# Mutating a minibinder against a tyrosine phosphatase domain protein

The target was Tyrosine specific protein phosphatases domain-containing protein.

Target sequence: MKPVNTVTYIPLHVAESFYSPRNMICLLEKGRVPLYSARHLNYLRINVDDIEDYVDSSYDLFDHRHAQRIISFCEALGKDQHLFVHCEAGISRSAAVAKFLCDKMGFIHVPYNPSLFNFDGYNGHIYGVLCNAKAGKLYYDDRADGIFMGKVNQNFADIK

Starting minibinder, 64 residues: MARFKGDEFIYSLSEFKAIIKQLEEALRKYKGYDDEEIKEFLKKYGPKEYKDDNGNIEYSLSLN

Modelled complex:
């Protein structure tokens, strides 16, 4: 039987309620601190606002560095693992990550709620940056002083 | 909003059937699982049936 990883995206309050450690990715604004009920050992925190374009320096736009951290974390997760991904509301930021994992990394979605099956309302910018990072494309953001993130592996096919 | 009890998600019969159907379809389509492989995979989540205090049938899944 082929191994398969599964993913569920959830709101913050559900993520805070688990009494047993989970594999978890947290996407919250800088300074927003979850009050978890367990110490999650396979855990990744991403400081990111729920925005799709640059606003100003007080907002954290999802970038290629965030995407590489997520991809590397999920590649190291192991076989037949379940992953939770959460943000505040469990609709936009976390849905984009879960959708990406299903579409591009072979994860199977197990919905927290049947109404969330289709990833409706996912953050299109986060999804797009993740897809580009997985494909080995470099993202250039001139608002970040012209510096771009080289991918960790050596599979450059194109820079766009 | 989804319901949960400790570390388990709680579903009505209709919600449970919908989730299991979606999961089975995804495993067949994207992983090529047959019926026996799907049955073995679902053991991981330990689906169980129980009655609440009012006698309603509910289902739980362990996502771990």
């Amino acid at each position: 039987m082929k191994p398969v990883n599964t993913v569920t995206y959830i709101p913050l309050h559900v993520a805070e309620s688990f009494y047993s450690p989970r594999n978890m990715i947290c996407l919250l604004e800088k300074g927003r601190v979850p009050l978890y009920s367990a110490r999650h050992l396979n855990y990744l925190r991403i400081n990111v606002d729920d925005i799709e374009d640059y606003v100003d320096s007080s907002y954290d736009l999802f970038d290629h560095r965030h995407a590489q951290r997520i991809i590397s974390f999920c590649e190291a997760l192991g076989k037949d693992q379940h992953l939770f991904v959460h943000c505040e509301a469990g609709i936009s930021r976390s849905a984009a990550v879960a959708k990406f994992l299903c579409d591009k990394m072979g994860f199977i979605h197990v919905p927290y709620n049947p109404s969330l099956f289709n990833f409706d309302g996912y953050n299109g910018h986060i999804y797009g940056v993740l897809c580009n990072a997985k494909a080995g494309k470099l993202y250039y953001d001139d608002r970040a002083d012209g510096i771009f993130m080289g991918k960790v592996n050596q599979n450059f096919a194109d820079i766009k | 909003m989804a319901r949960f009890k400790g570390d388990e998600f709680i579903y009505s019969l209709s919600e449970f059937k919908a989730i299991i159907k979606q999961l089975e379809e995804a495993l067949r389509k994207y992983k090529g699982y047959d019926d026996e492989e799907i049955k073995e995979f679902l053991k991981k989540y330990g689906p169980k049936e129980y009655k609440d205090d009012n006698g309603n049938i509910e289902y739980s899944l362990s996502l771990n």

All structures and effects described here were predicted by computation, and none was checked by experiment.

## Design 1: Ala2Thr

Binder Ala2, in the N-terminal loop, rested against target Tyr112. Threonine was predicted to be harmless but no improvement, so the starting design remained the running best. Thr2 traded the Tyr112 contact for a hydrogen bond to target Asn113, perhaps an even exchange.

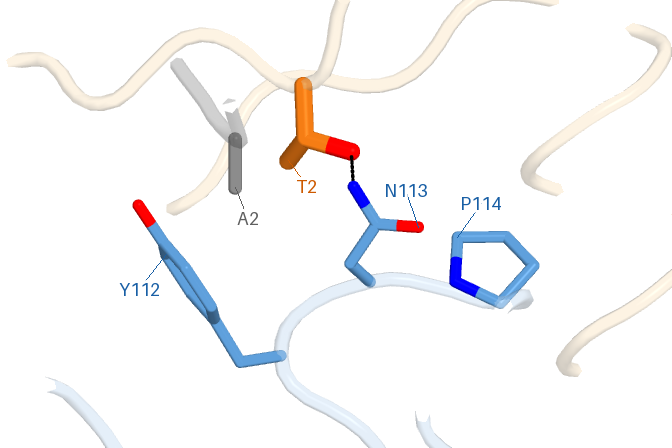
Ala2Thr beside target Tyr112, Asn113 and Pro114, with the old side chain gray, the new one orange and target residues blue. These views use one predicted model apiece and draw its polar contacts as dashes; some don't hold up in repeat predictions, and the text doesn't count them.

## Design 2: Lys44Glu

Lys44, in the binder's second helix, hydrogen-bonded to the backbone of target Asp80. Reversing its charge was expected to leave affinity about the same, and the mutation was not kept. Glu44 had no stable partner on the target, while other contacts came and went. The Asp80 bond therefore seemed dispensable.

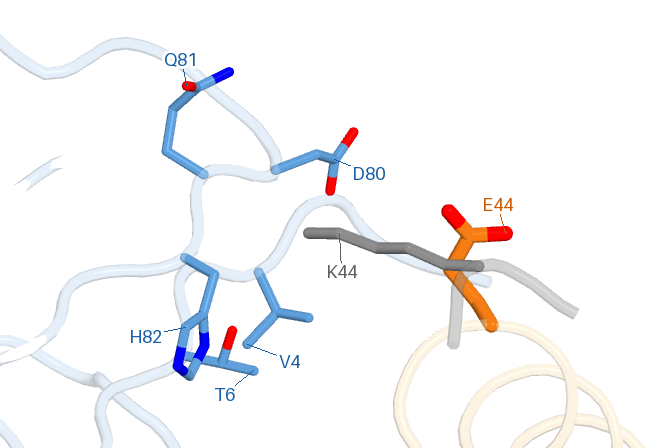
Lys44Glu near target Asp80, Gln81 and His82.

## Design 3: Ser62Asn

Ser62, in the binder's C-terminal loop, made no lasting contact with the target. Asparagine was expected to enhance affinity, and this design became the running best. Asn62 hydrogen-bonded to target Arg22, and binder Ala18 gained contact with target Pro114. The longer amide side chain probably reached an arginine that serine could not.

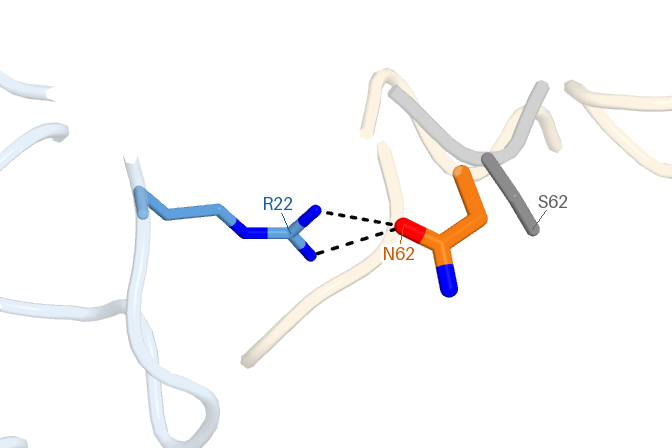
Ser62Asn beside target Arg22.

## Design 4: Leu63Phe

In the same binder loop, Leu63 lay against target His82, Phe84 and Val110, with a backbone hydrogen bond to target Arg22. The predicted effect of phenylalanine was negative. Phe63 kept all these partners, so the contacts did not explain the result. A rigid ring may have fitted this patch less well than leucine.

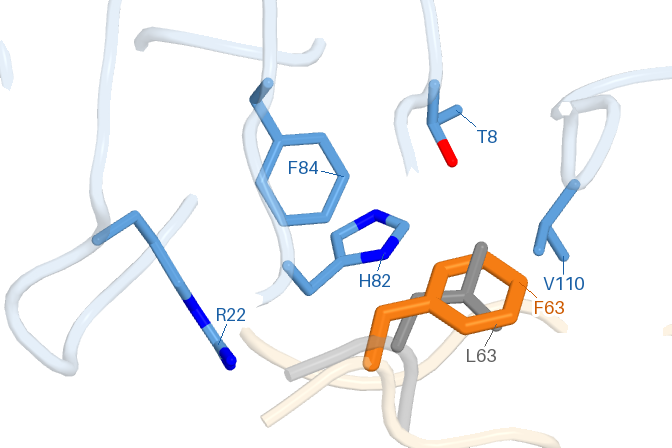
Leu63Phe among target Thr8, Arg22, His82, Phe84 and Val110.

## Design 5: Asp7His/Asn62Asp

Binder loop residue Asp7 hydrogen-bonded to the backbone of target Tyr19 and Ser20 and to the Ser20 side chain. It also formed a salt bridge with target Arg22, the partner of binder Asn62. Together, the mutations were expected to reduce affinity greatly.

His7 only grazed Tyr19 and Arg22, and Asp62 held no stable contact despite a charge complementary to arginine. Histidine probably could not replace a compact carboxylate that accepted hydrogen bonds while pairing with a positive charge, although neither mutation was tried alone.

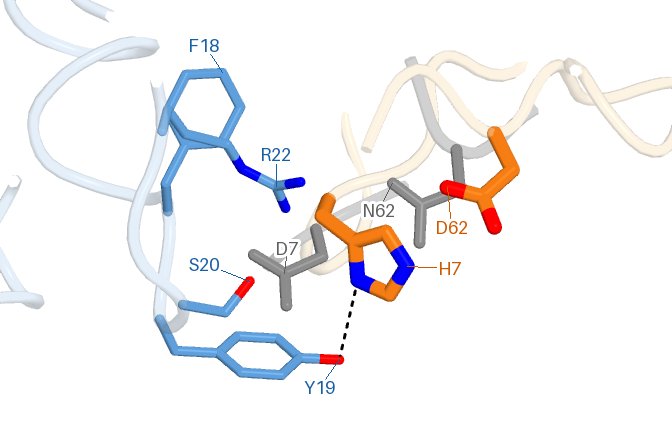
Asp7His/Asn62Asp near target Phe18, Tyr19, Ser20 and Arg22.

## Design 6: Leu23Ile/Leu27Glu

In the binder's first helix, Leu23 contacted target Val110, and Leu27 lay at the fringe of target Val4 and Ile108. The calculation strongly disfavored this pair. The binder could not be placed reliably on the target, leaving no new contacts to interpret. A charge near nonpolar residues or a β-branched side chain within the helix could each have been responsible.

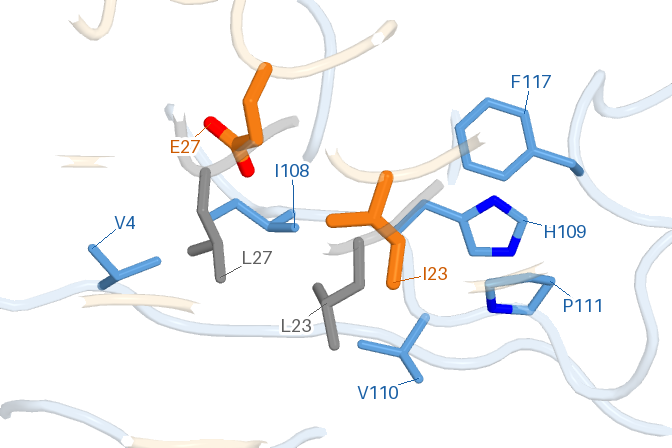
Leu23Ile/Leu27Glu with target Val4, Ile108 and Val110.

## Design 7: Tyr30Lys/Tyr45Phe

Binder Tyr30, in the first helix, leaned on target Ile108, while binder Tyr45, in the second, hydrogen-bonded to target Thr6. The pair was predicted to be helpful and joined Ser62Asn in the running best.

Lys30 only brushed target Cys102, and Phe45, lacking the hydroxyl, sat loosely by target Thr6, His82 and Val110. Binder Leu27 now met target Ile108, and binder Leu63 reached target Thr8 while losing its backbone bond to target Arg22. The benefit may have come from these leucines settling better, but it could not be assigned to either mutation.

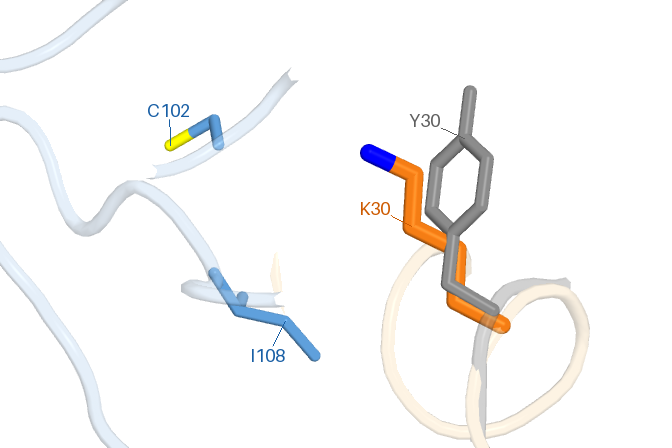
Tyr30Lys beside target Cys102 and Ile108.

## Design 8: Phe9Leu/Tyr33Trp

Phe9, on the binder's second strand, nestled among target Val14, Phe18, Phe84 and Tyr112. Binder loop residue Tyr33 touched target Met1 and Lys2 and hydrogen-bonded to the Lys2 backbone. The combination was expected to reduce affinity.

Leu9 retained only Tyr112, while Trp33 added target Val4 but lost the hydrogen bond. Poorer filling of the aromatic cluster was a plausible cause, though the tryptophan may have contributed.

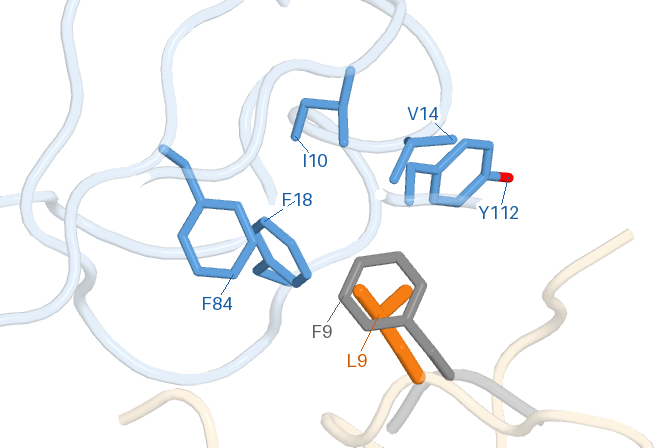
Phe9Leu among target Val14, Phe18, Phe84 and Tyr112.

## Design 9: Glu37Leu

Glu37, in the binder's second helix, lay against target Met1. Leucine was predicted to be very harmful. It still touched Met1, so the local contact offered no explanation. Among other shifts, binder Ala18, Leu27 and Lys31 lost their respective contacts with target Pro114, Ile108 and Val4, suggesting that the first helix sat differently.

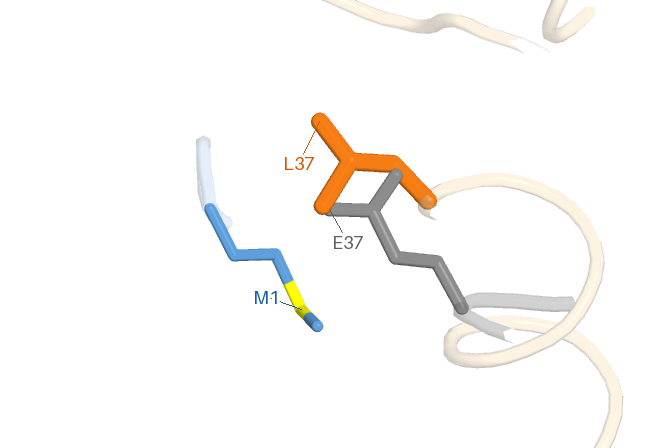
Glu37Leu beside target Met1.

## Design 10: Gln22Phe

Gln22, in the binder's first helix, contacted target Phe117. The predicted effect of phenylalanine was neutral, and the running best stood. Phe22 kept Phe117 and added target His109 and Pro111, while binder Leu27 lost target Ile108. Broader contact here apparently brought no net benefit.

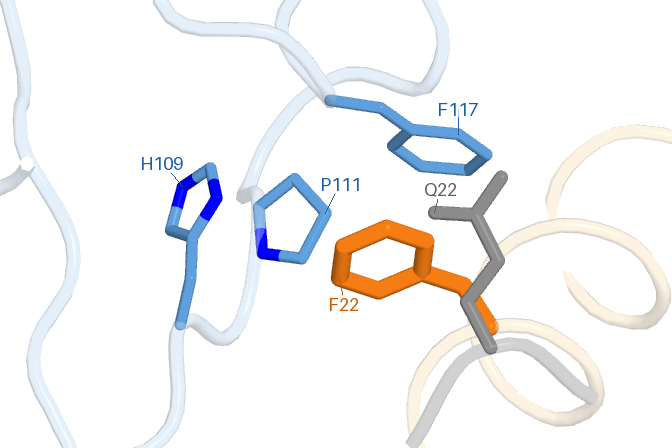
Gln22Phe near target His109, Pro111 and Phe117.

## Design 11: Asn64Asp

The binder's last residue, Asn64, made only glancing contact with target Arg22 and His82. Aspartate was disfavored by the calculation. It remained just as peripheral and formed no salt bridge with Arg22. Binder Ala2 and Leu27 lost their target contacts, but nothing at the mutated site accounted for the decline.

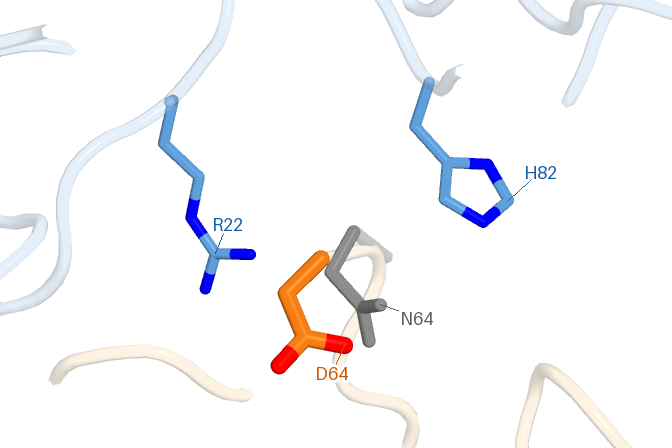
Asn64Asp beside target Arg22 and His82.

## Design 12: Tyr11Arg

Tyr11, on the binder's second strand, lightly touched target Pro111 and Tyr112. Arginine was expected to reduce affinity sharply.

Arg11 lay against Tyr112 and hydrogen-bonded to its backbone, but binder Lys44 and Asn62 lost their hydrogen bonds, and binder Leu63 left target Thr8. The tyrosine ring may have supported the binder's own structure, a role that closer target contact could not replace.

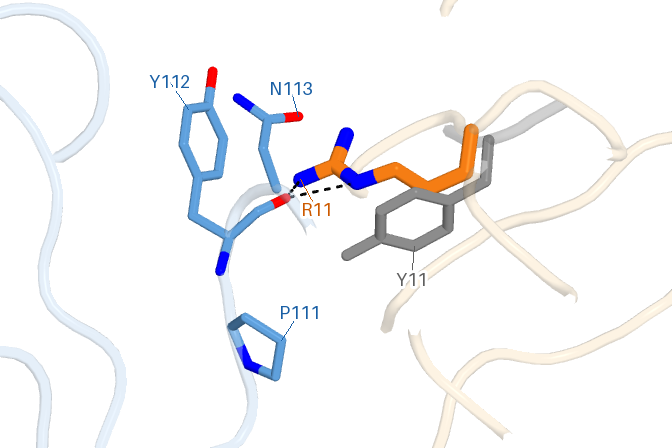
Tyr11Arg near target Pro111, Tyr112 and Asn113.

## Design 13: Phe4Leu/Gln22Leu

Phe4, on the binder's first strand, touched target Val14 and Ser17, and binder Gln22 touched target Phe117. The pair was predicted to be harmless, without any gain, and was not carried forward. Leu4 kept Val14 and exchanged Ser17 for target Phe18, while Leu22 stayed on Phe117. Both sites seemed to accept another side chain offering nonpolar surface.

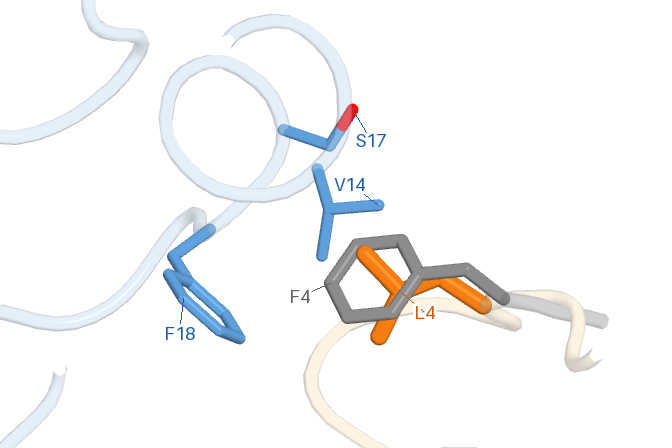
Phe4Leu beside target Val14, Ser17 and Phe18.

## Design 14: Phe41Tyr

Phe41, in the binder's second helix, rested on target Val4. Adding a hydroxyl had a negative predicted effect. Tyr41 kept Val4, which binder Leu27 and Tyr33 now also reached, but binder Ala18, Leu23 and Asn62 lost their target contacts. Accommodating a polar group in nonpolar surroundings may have shifted the binder.

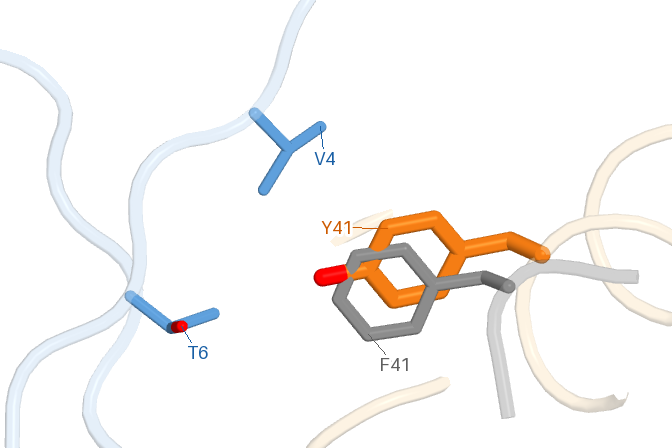
Phe41Tyr beside target Val4 and Thr6.

## Design 15: Phe41Tyr/Lys44Asp

In the running best, binder Phe41 contacted target Val4, and binder Lys44 bonded to the backbone of target Asp80. Mutating both was predicted to be very harmful, more so than Phe41Tyr alone.

The contact changes largely repeated those of Design 14, and Asp44 found no stable partner. Because Lys44Glu had lost the Asp80 bond harmlessly in the starting design, that loss alone seemed an unlikely reason for the extra penalty. Aspartate's poorer helix propensity may have mattered more.

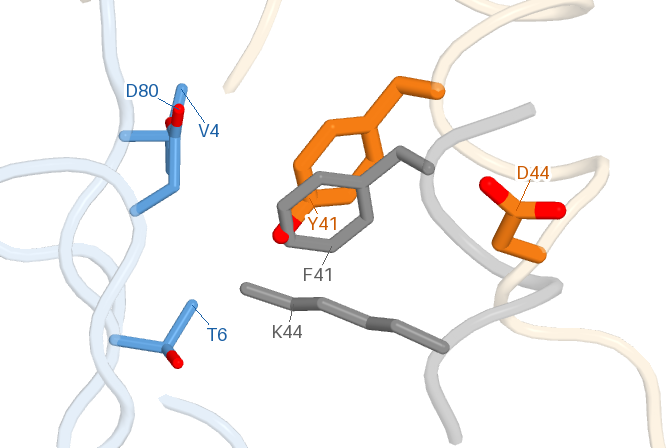
Phe41Tyr/Lys44Asp near target Val4, Thr6 and Asp80.

## Design 16: Phe9Met

Binder Phe9, surrounded by target Val14, Phe18, Phe84 and Tyr112, was this time mutated alone. The calculation strongly disfavored methionine. Met9 touched only target Thr8 and Tyr112. Like leucine in Design 8, it let go of Val14, Phe18 and Phe84, suggesting that this site needed the breadth of an aromatic ring as well as hydrophobicity.

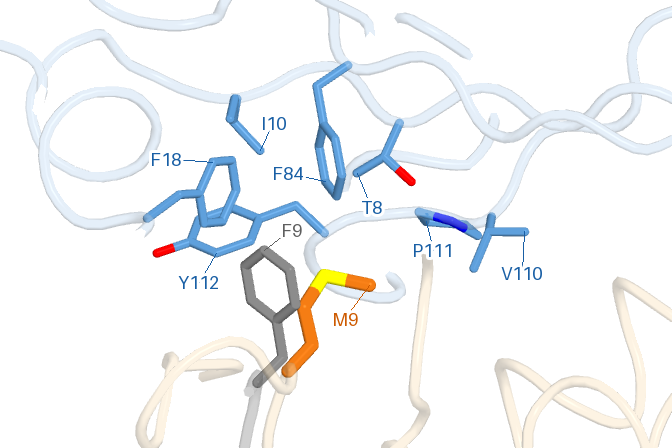
Phe9Met among target Thr8, Phe18, Phe84 and Tyr112.

## Overall best: Tyr30Lys/Tyr45Phe/Ser62Asn

Design 7 was the best overall. Its mutations together were expected to enhance affinity greatly over the starting design, and its interface was modelled with confidence.

Final sequence: MARFKGDEFIYSLSEFKAIIKQLEEALRKKKGYDDEEIKEFLKKFGPKEYKDDNGNIEYSLNLN

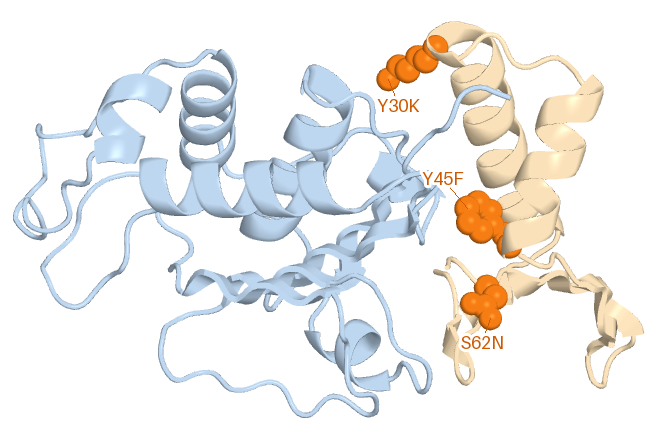
The final complex, with the target pale blue, the binder pale orange and the Tyr30Lys, Tyr45Phe and Ser62Asn side chains as orange spheres.

## What the predictions favored

The predictions favored a hydrophobic center with a polar anchor beside it. Binder position 9 called for phenylalanine among target Val14, Phe18, Phe84 and Tyr112, and position 63 for leucine against target His82, Phe84 and Val110. Around target Arg22, the preferred binder residues were asparagine at 62 and, judging from a double mutation, aspartate at 7, which also bonded to target Tyr19 and Ser20.

Along the helices, the favored design placed binder Leu23, Leu27 and Phe41 on target Val110, Ile108 and Val4, respectively, with Lys30 and Phe45 supported only as a pair. Binder Tyr11 and Glu37 were worth keeping despite their modest contacts, whereas positions 2, 4 and 22 tolerated the substitutions tried.

The binder changes to avoid were a nonaromatic side chain at 9, arginine at 11, leucine at 37, phenylalanine at 63, aspartate at 64, and tyrosine at 41, especially with aspartate at 44. The pairs Asp7His/Asn62Asp and Leu23Ile/Leu27Glu were also strongly disfavored. Neither extra contacts nor a complementary charge nearby was enough by itself to improve predicted affinity.